The target is a bacterial NIPSNAP domain containing protein. Its binding site combines a helical surface, bearing aromatic, aliphatic and proline side chains, with neighbouring strands that supply charged and hydrogen-bonding groups.

Target sequence: MFYEMRTYTVKIGKLANYIKLFEDVGLPIISKYSKLIGYWQTESGELNQVIHIWEYDSLDVRVKKRQQLYQDKRWLTDFIPLALPMLEKQESRILVPSSFSPIK

Starting minibinder, 73 residues: GLSRAEKRKLLKGIEDMAKAFSDNPNFSKAQMAKAEKVFKKAIELIKNADDDSPEAQKIFDELVDLLIEIDIH

Predicted structure:
């Protein structure tokens, strides 16, 4: 399996609002296309961040599923226009698990 | 095709996103200019067109391509 770890820096004062928007609006939509492994907020170090990990069968599947997500009207009208203005920075890492990983 | 309510919601979201791009210090001037051009076309589409034409679909596809490049999960 391939995994994608995403780290978003959320604007100061918006973290709780961003997480609630994702739980209430984003997650029900994106779950049709992508498998969420975990969703965290940072407790120390760099604050005002969420870290979330997604699982895909292949990088080609990732491309296809993301295109399908961005064709979903609710993603474009209900989530992205509210979510995007709250974000300061985004980072992504594609992860390949080691054979001993519990998730692989 | 989008309903009247869906068009109004999308137009409002497009305006908010356009402001977020213009206010965000992390986007380059080139990125903001590209985004502004796409958002202007999309706003004009909603105001002037029905969403059935090949031209309307092309503008919608450009908007989707821009949002995919931004790549929010």
């Amino acid at each position: 399996m391939f995994y994608e770890m995403r780290t978003y820096t959320v604007k100061i004062g918006k973290l709780a609002n961003y997480i609630k928007l994702f739980e209430d609006v984003g997650l029900p939509i994106i779950s049709k296309y992508s498998k969420l492994i975990g969703y965290w907020q940072t407790e120390s170090g760099e604050l005002n961040q969420v870290i979330h990990i997604w699982e895909y069968d292949s990088l080609d599947v990732r491309v296809k599923k993301r295109q399908q997500l961005y064709q979903d009207k609710r993603w474009l009208t209900d989530f992205i226009p509210l979510a995007l203005p709250m974000l300061e920075k985004q980072e992504s890492r594609i992860l390949v698990p080691s054979s001993f990983s519990p998730i692989k | 095709g989008l309903s009247r309510a869906e068009k109004r919601k999308l137009l409002k979201g497009i305006e908010d996103m356009a402001k977020a791009f213009s206010d965000n210090p992390n986007f380059s001037k080139a990125q903001m200019a590209k985004a502004e051009k796409v958002f202007k076309k999309a706003i004009e589409l909603i105001k002037n067109a029905d969403d059935d034409s090949p031209e309307a679909q092309k503008i919608f596809d450009e908007l989707v391509d821009l949002l995919i490049e931004i790549d929010i999960h």

The binder's helix 1 lies along target residues Thr77 to Pro85, its helix 3 covers target Tyr70 and Leu76, and its tail reaches target Arg6, Tyr8 and Arg66. All structures and effects on binding described here are computed, not measured. Each mutant is compared with the reference, the best design so far.

## Mutant 1: G13I and H73D

With G13I and H73D together, the modelled interface deteriorates. No reliable pose emerges, so the new contacts cannot be read. In the reference, binder Gly13 in helix 1 grazes target Pro81, while the terminal His73 rests against target Arg6, Ile30, Trp54 and Arg66.

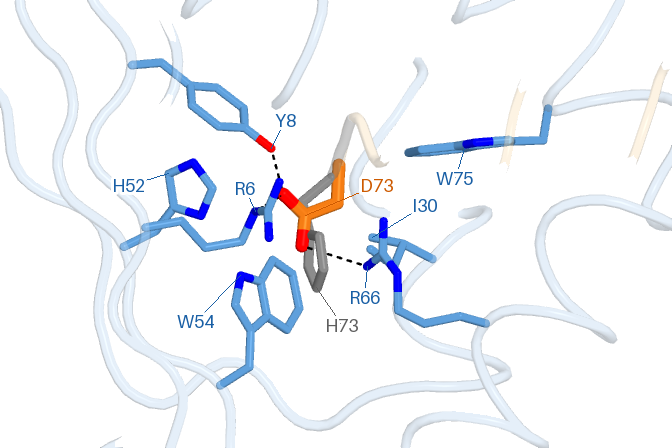
H73D near target Arg6, Trp54 and Arg66, with the old side chain gray, the new one orange and target residues blue. Dashes in these pictures mark polar contacts in a single prediction; some don't hold up in repeat predictions, and the text doesn't count them.

## Mutant 2: H73D

H73D alone leaves the modelled interface about the same. The aspartate forms salt bridges with target Arg6 and Arg66 but approaches the negative Glu4, which may cancel the benefit. This points to the bulky Ile13 as the likely problem in the previous mutant.

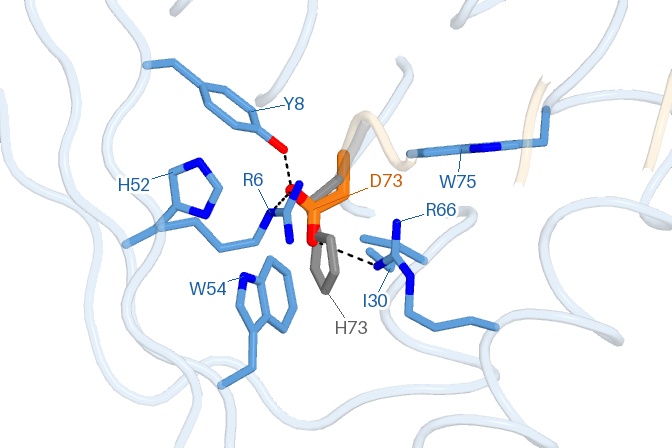
H73D among target Arg6, Tyr8 and Arg66.

## Mutant 3: H73V

H73V improves the modelled interface and becomes the reference. Valine trades histidine's side-chain contacts for packing against target Phe79 and Ile80, while its backbone hydrogen-bonds to Tyr8 and Gln90. A compact nonpolar group seems to suit this hydrophobic patch.

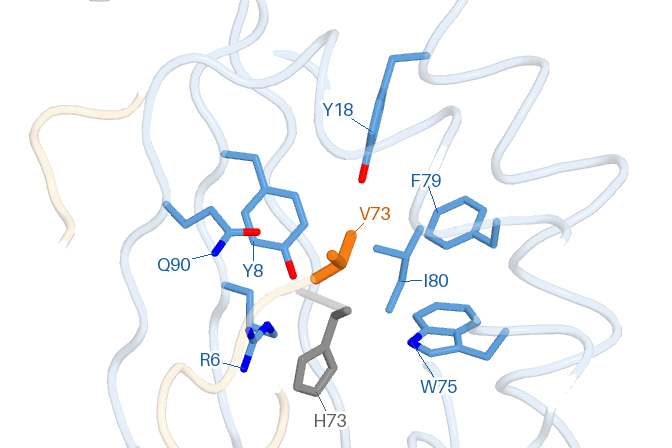
H73V beside target Tyr8, Phe79 and Ile80.

## Mutant 4: F60M

After F60M, the modelled interface is essentially unchanged, and phenylalanine stays. Its ring, on helix 3, meets target Gln71 and Leu76, whereas methionine only brushes Leu76. That packing appears to contribute little.

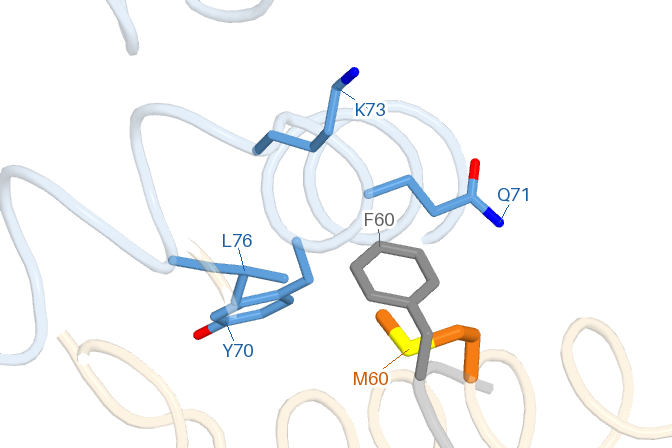
F60M near target Gln71 and Leu76.

## Mutant 5: I68A and V73A

Combining I68A with V73A makes little difference to the modelled interface, and neither is kept. In helix 3, Ala68 retains target Tyr70 but loses Gln67. Binder Ala73 gives up target Phe79 and Ile80 yet preserves its backbone hydrogen bonds, which may help explain the tolerance.

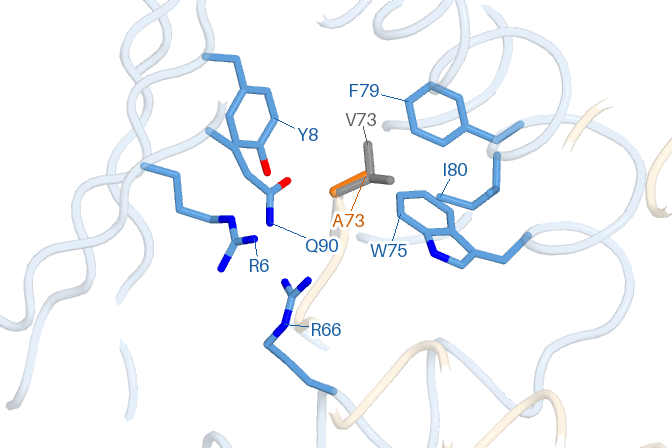
V73A with target Tyr8, Phe79, Ile80 and Gln90.

## Mutant 6: D16S

The modelled interface holds steady with D16S, so the reference stands. Aspartate in helix 1 only skims target Pro81, and serine skims Pro81 and Pro85, suggesting that the charge matters little here.

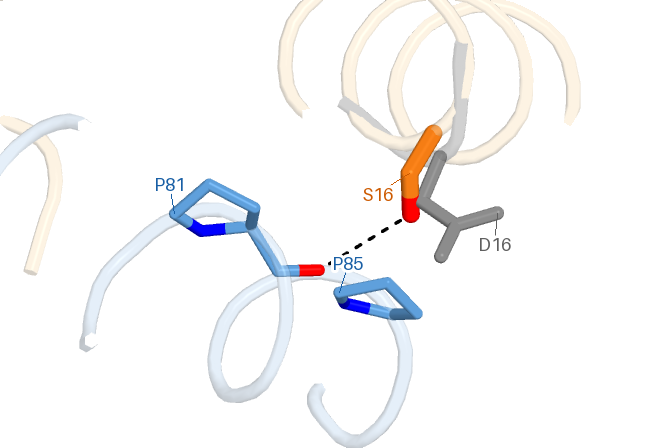
D16S opposite target Pro81 and Pro85.

## Mutant 7: V64M

V64M makes the modelled interface deteriorate. Valine in helix 3 sits against target Tyr70 and Gln71; methionine leaves both for Leu76, and binder Phe21 loses target Leu84. The short, branched side chain probably seats the helix better.

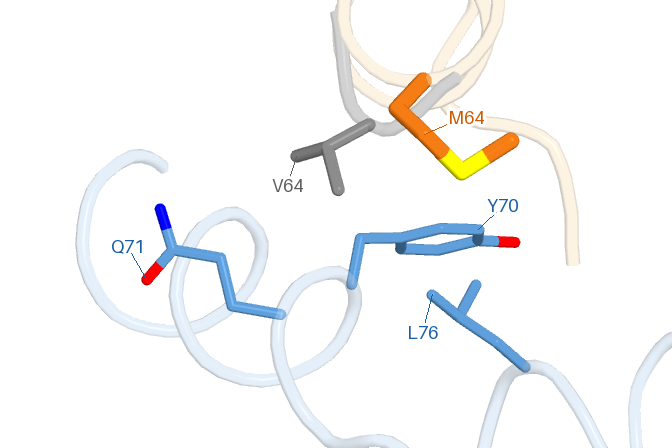
V64M among target Tyr70, Gln71 and Leu76.

## Mutant 8: N26I and I72V

With N26I and I72V, the modelled interface improves greatly, and both enter the reference. In the loop after helix 1, Asn26 hardly reaches the target, but isoleucine lies against target Leu87, Glu88, Lys89 and Gln90. Even long polar side chains offer carbon surface for such packing. Nearby, binder Asn24 gains a hydrogen bond to the backbone of target Leu84, and binder Pro25 meets target Glu88.

In the tail, Val72 keeps isoleucine's contacts and adds packing against target Tyr70. The loop gains more contacts, but neither mutation can be credited separately.

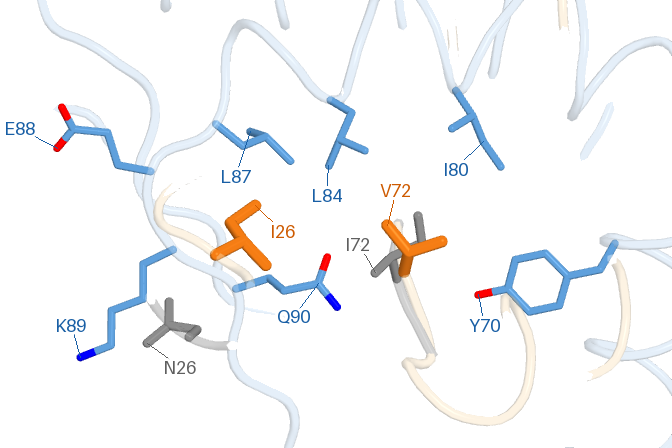
N26I and I72V with target Tyr70, Leu84 and Leu87 to Gln90.

## Mutant 9: A20L

A20L causes the modelled interface to deteriorate sharply. Both side chains touch target Leu84 and Pro85 from helix 1, but with leucine the new contacts of binder Asn24 and Pro25 disappear. The extra bulk plausibly pushes the adjoining loop away.

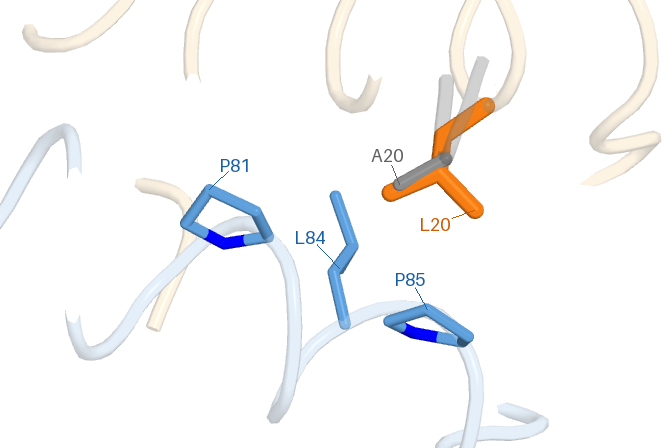
A20L against target Leu84 and Pro85.

## Mutant 10: N24D

Under N24D, the modelled interface deteriorates severely. Asparagine's amide can donate a hydrogen bond to the backbone of target Leu84. Aspartate cannot, and it brings a negative charge close to target Glu88. Since the shapes are similar, these chemical differences are the likely cause.

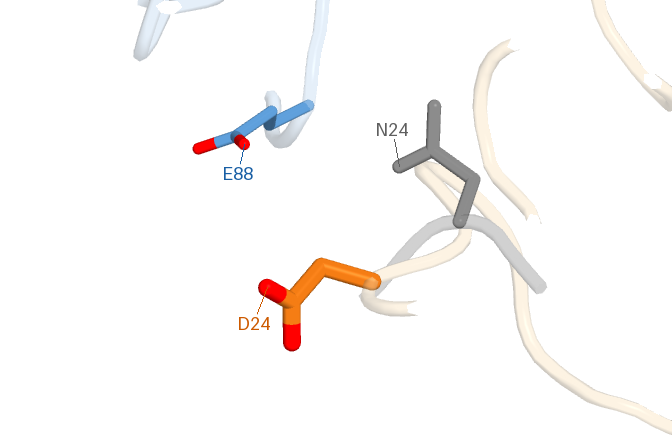
N24D near target Glu88, with the old binder overlaid on the new pose.

## Mutant 11: G13A and V73G

The pair G13A and V73G makes the modelled interface deteriorate greatly. Binder Ala13 presses on target Thr77 and Pro81, while its helix neighbours Asp16 and Met17 each lose a contact. Binder Gly73 gives up packing with target Trp75, Phe79 and Ile80, and a hydrogen bond to Gln90. Crowding at helix 1, a floppier tail or both could be responsible.

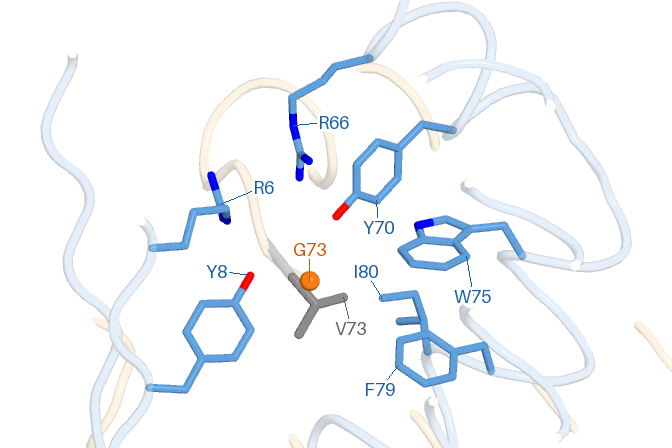
V73G near target Trp75, Phe79 and Ile80.

## Mutant 12: I68T

The modelled interface improves with I68T, which is carried forward. Threonine keeps target Tyr70 and releases Gln67, while binder Phe60 regains target Gln71. A smaller, more polar branched residue may fit more comfortably, though the contacts do not clearly explain the gain.

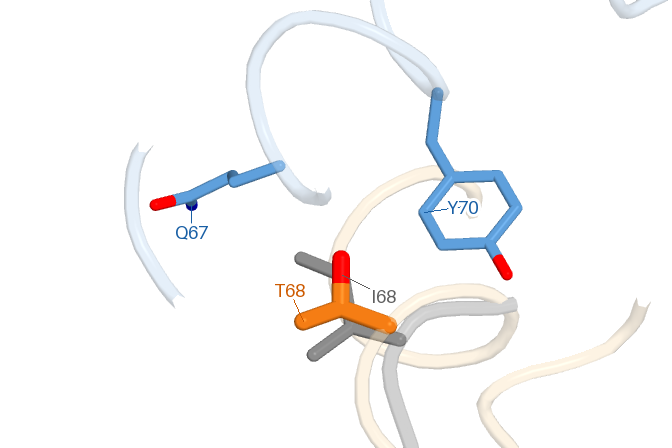
I68T beside target Gln67 and Tyr70.

## Mutant 13: M17I and D71N

M17I with D71N leaves the modelled interface much as it was, and neither is adopted. Binder Ile17 touches target Leu76, Ile80 and Pro81, as methionine does. In the tail, Asn71 replaces salt bridges to target Arg6, Arg62 and Arg66 with hydrogen bonds to Glu4, Arg6 and Arg62. Relief of repulsion from Glu4 may offset the lost attraction.

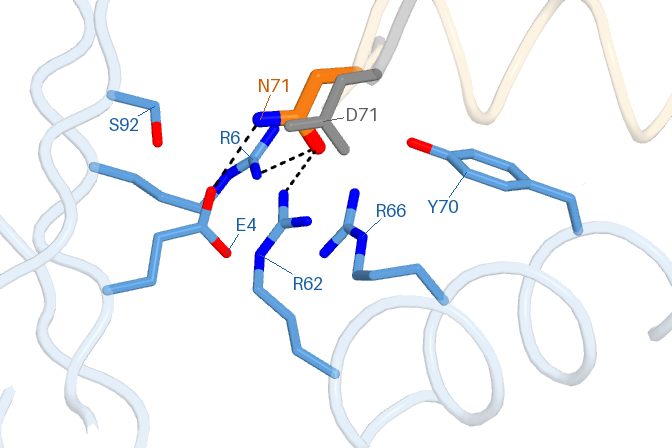
D71N among target Glu4, Arg6, Arg62 and Arg66.

## Mutant 14: L67E

With L67E, the modelled interface deteriorates drastically, and the binder cannot be placed reliably. Leucine in helix 3 lies against target Tyr70. Glutamate would presumably bury a charge against this largely nonpolar surface, at the cost of shedding its water.

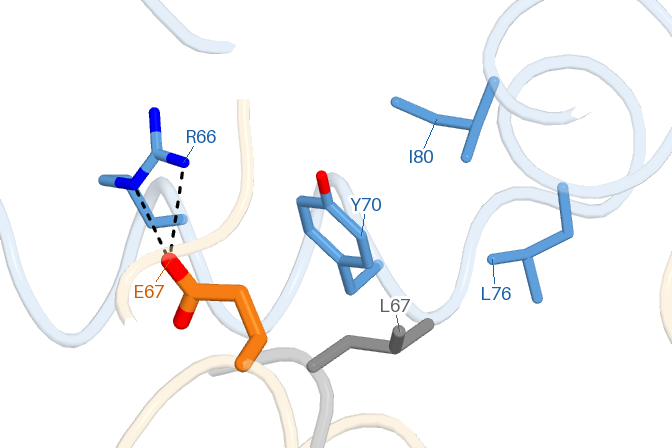
L67E near target Tyr70, Leu76 and Ile80.

## Mutant 15: V73Y

The modelled interface deteriorates steeply with V73Y. Valine's side chain meets only target Phe79 in this reference, whereas tyrosine also reaches Tyr8, Tyr18, Phe22, His52 and Trp75. However, binder Pro25, Ile26 and Thr68 lose target Glu88, Leu87 and Tyr70, respectively. Accommodating the ring apparently disturbs the fit elsewhere.

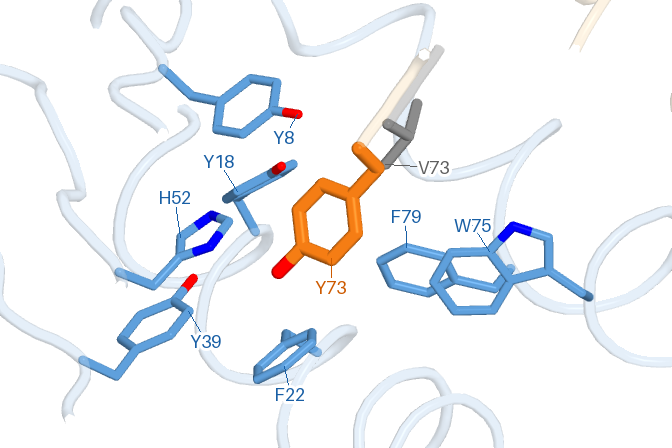
V73Y among target Tyr8, Tyr18, Phe22, His52, Trp75 and Phe79.

## Mutant 16: I26L

I26L has no clear effect on the modelled interface, and isoleucine remains. Leucine loses target Leu87 but still covers Glu88, Lys89 and Gln90, so either aliphatic shape seems acceptable.

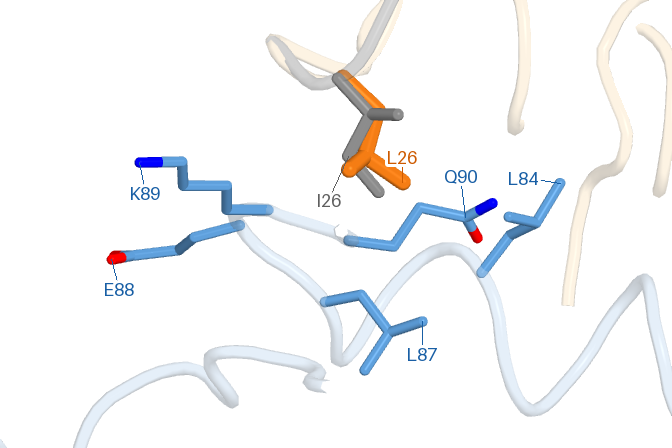
I26L alongside target Leu87 to Gln90.

## What the target wants

The best design carries N26I, I68T, I72V and H73V. Its modelled interface improves greatly on the starting one and is predicted with confidence.

Final sequence: GLSRAEKRKLLKGIEDMAKAFSDNPIFSKAQMAKAEKVFKKAIELIKNADDDSPEAQKIFDELVDLLTEIDVV

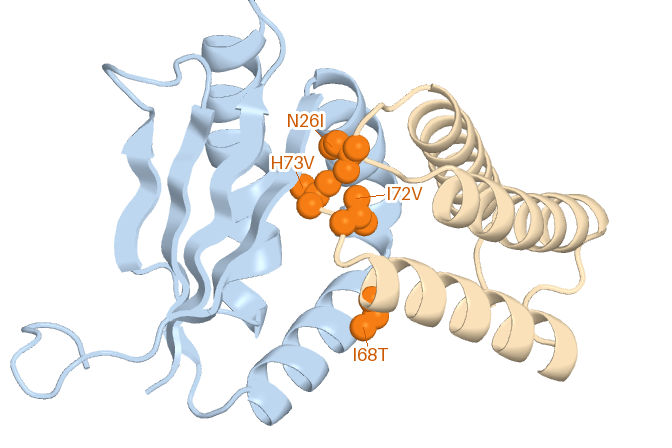
The final complex, with the target pale blue, the binder pale orange and the mutated side chains as orange spheres.

The predictions favor a close fit made with modest side chains. On helix 3, they favor Val64, a nonpolar Leu67 and Thr68 around target Tyr70. On helix 1, they favor small residues facing target Pro81 and Pro85, namely Ala20 and probably Gly13, with a hydrophobic residue at 17. The following loop does best with a neutral hydrogen-bond donor at 24 and isoleucine or leucine at 26, a gain that arrives together with Val72.

In the tail, the predictions favor a compact valine at 73, with backbone hydrogen bonds to the target, and accept aspartate or apparently asparagine at 71 beside the target's arginines. They disfavor negative charge at binder positions 24 and 67 and larger side chains at 20, 64 and 73, even where the added bulk makes new contacts.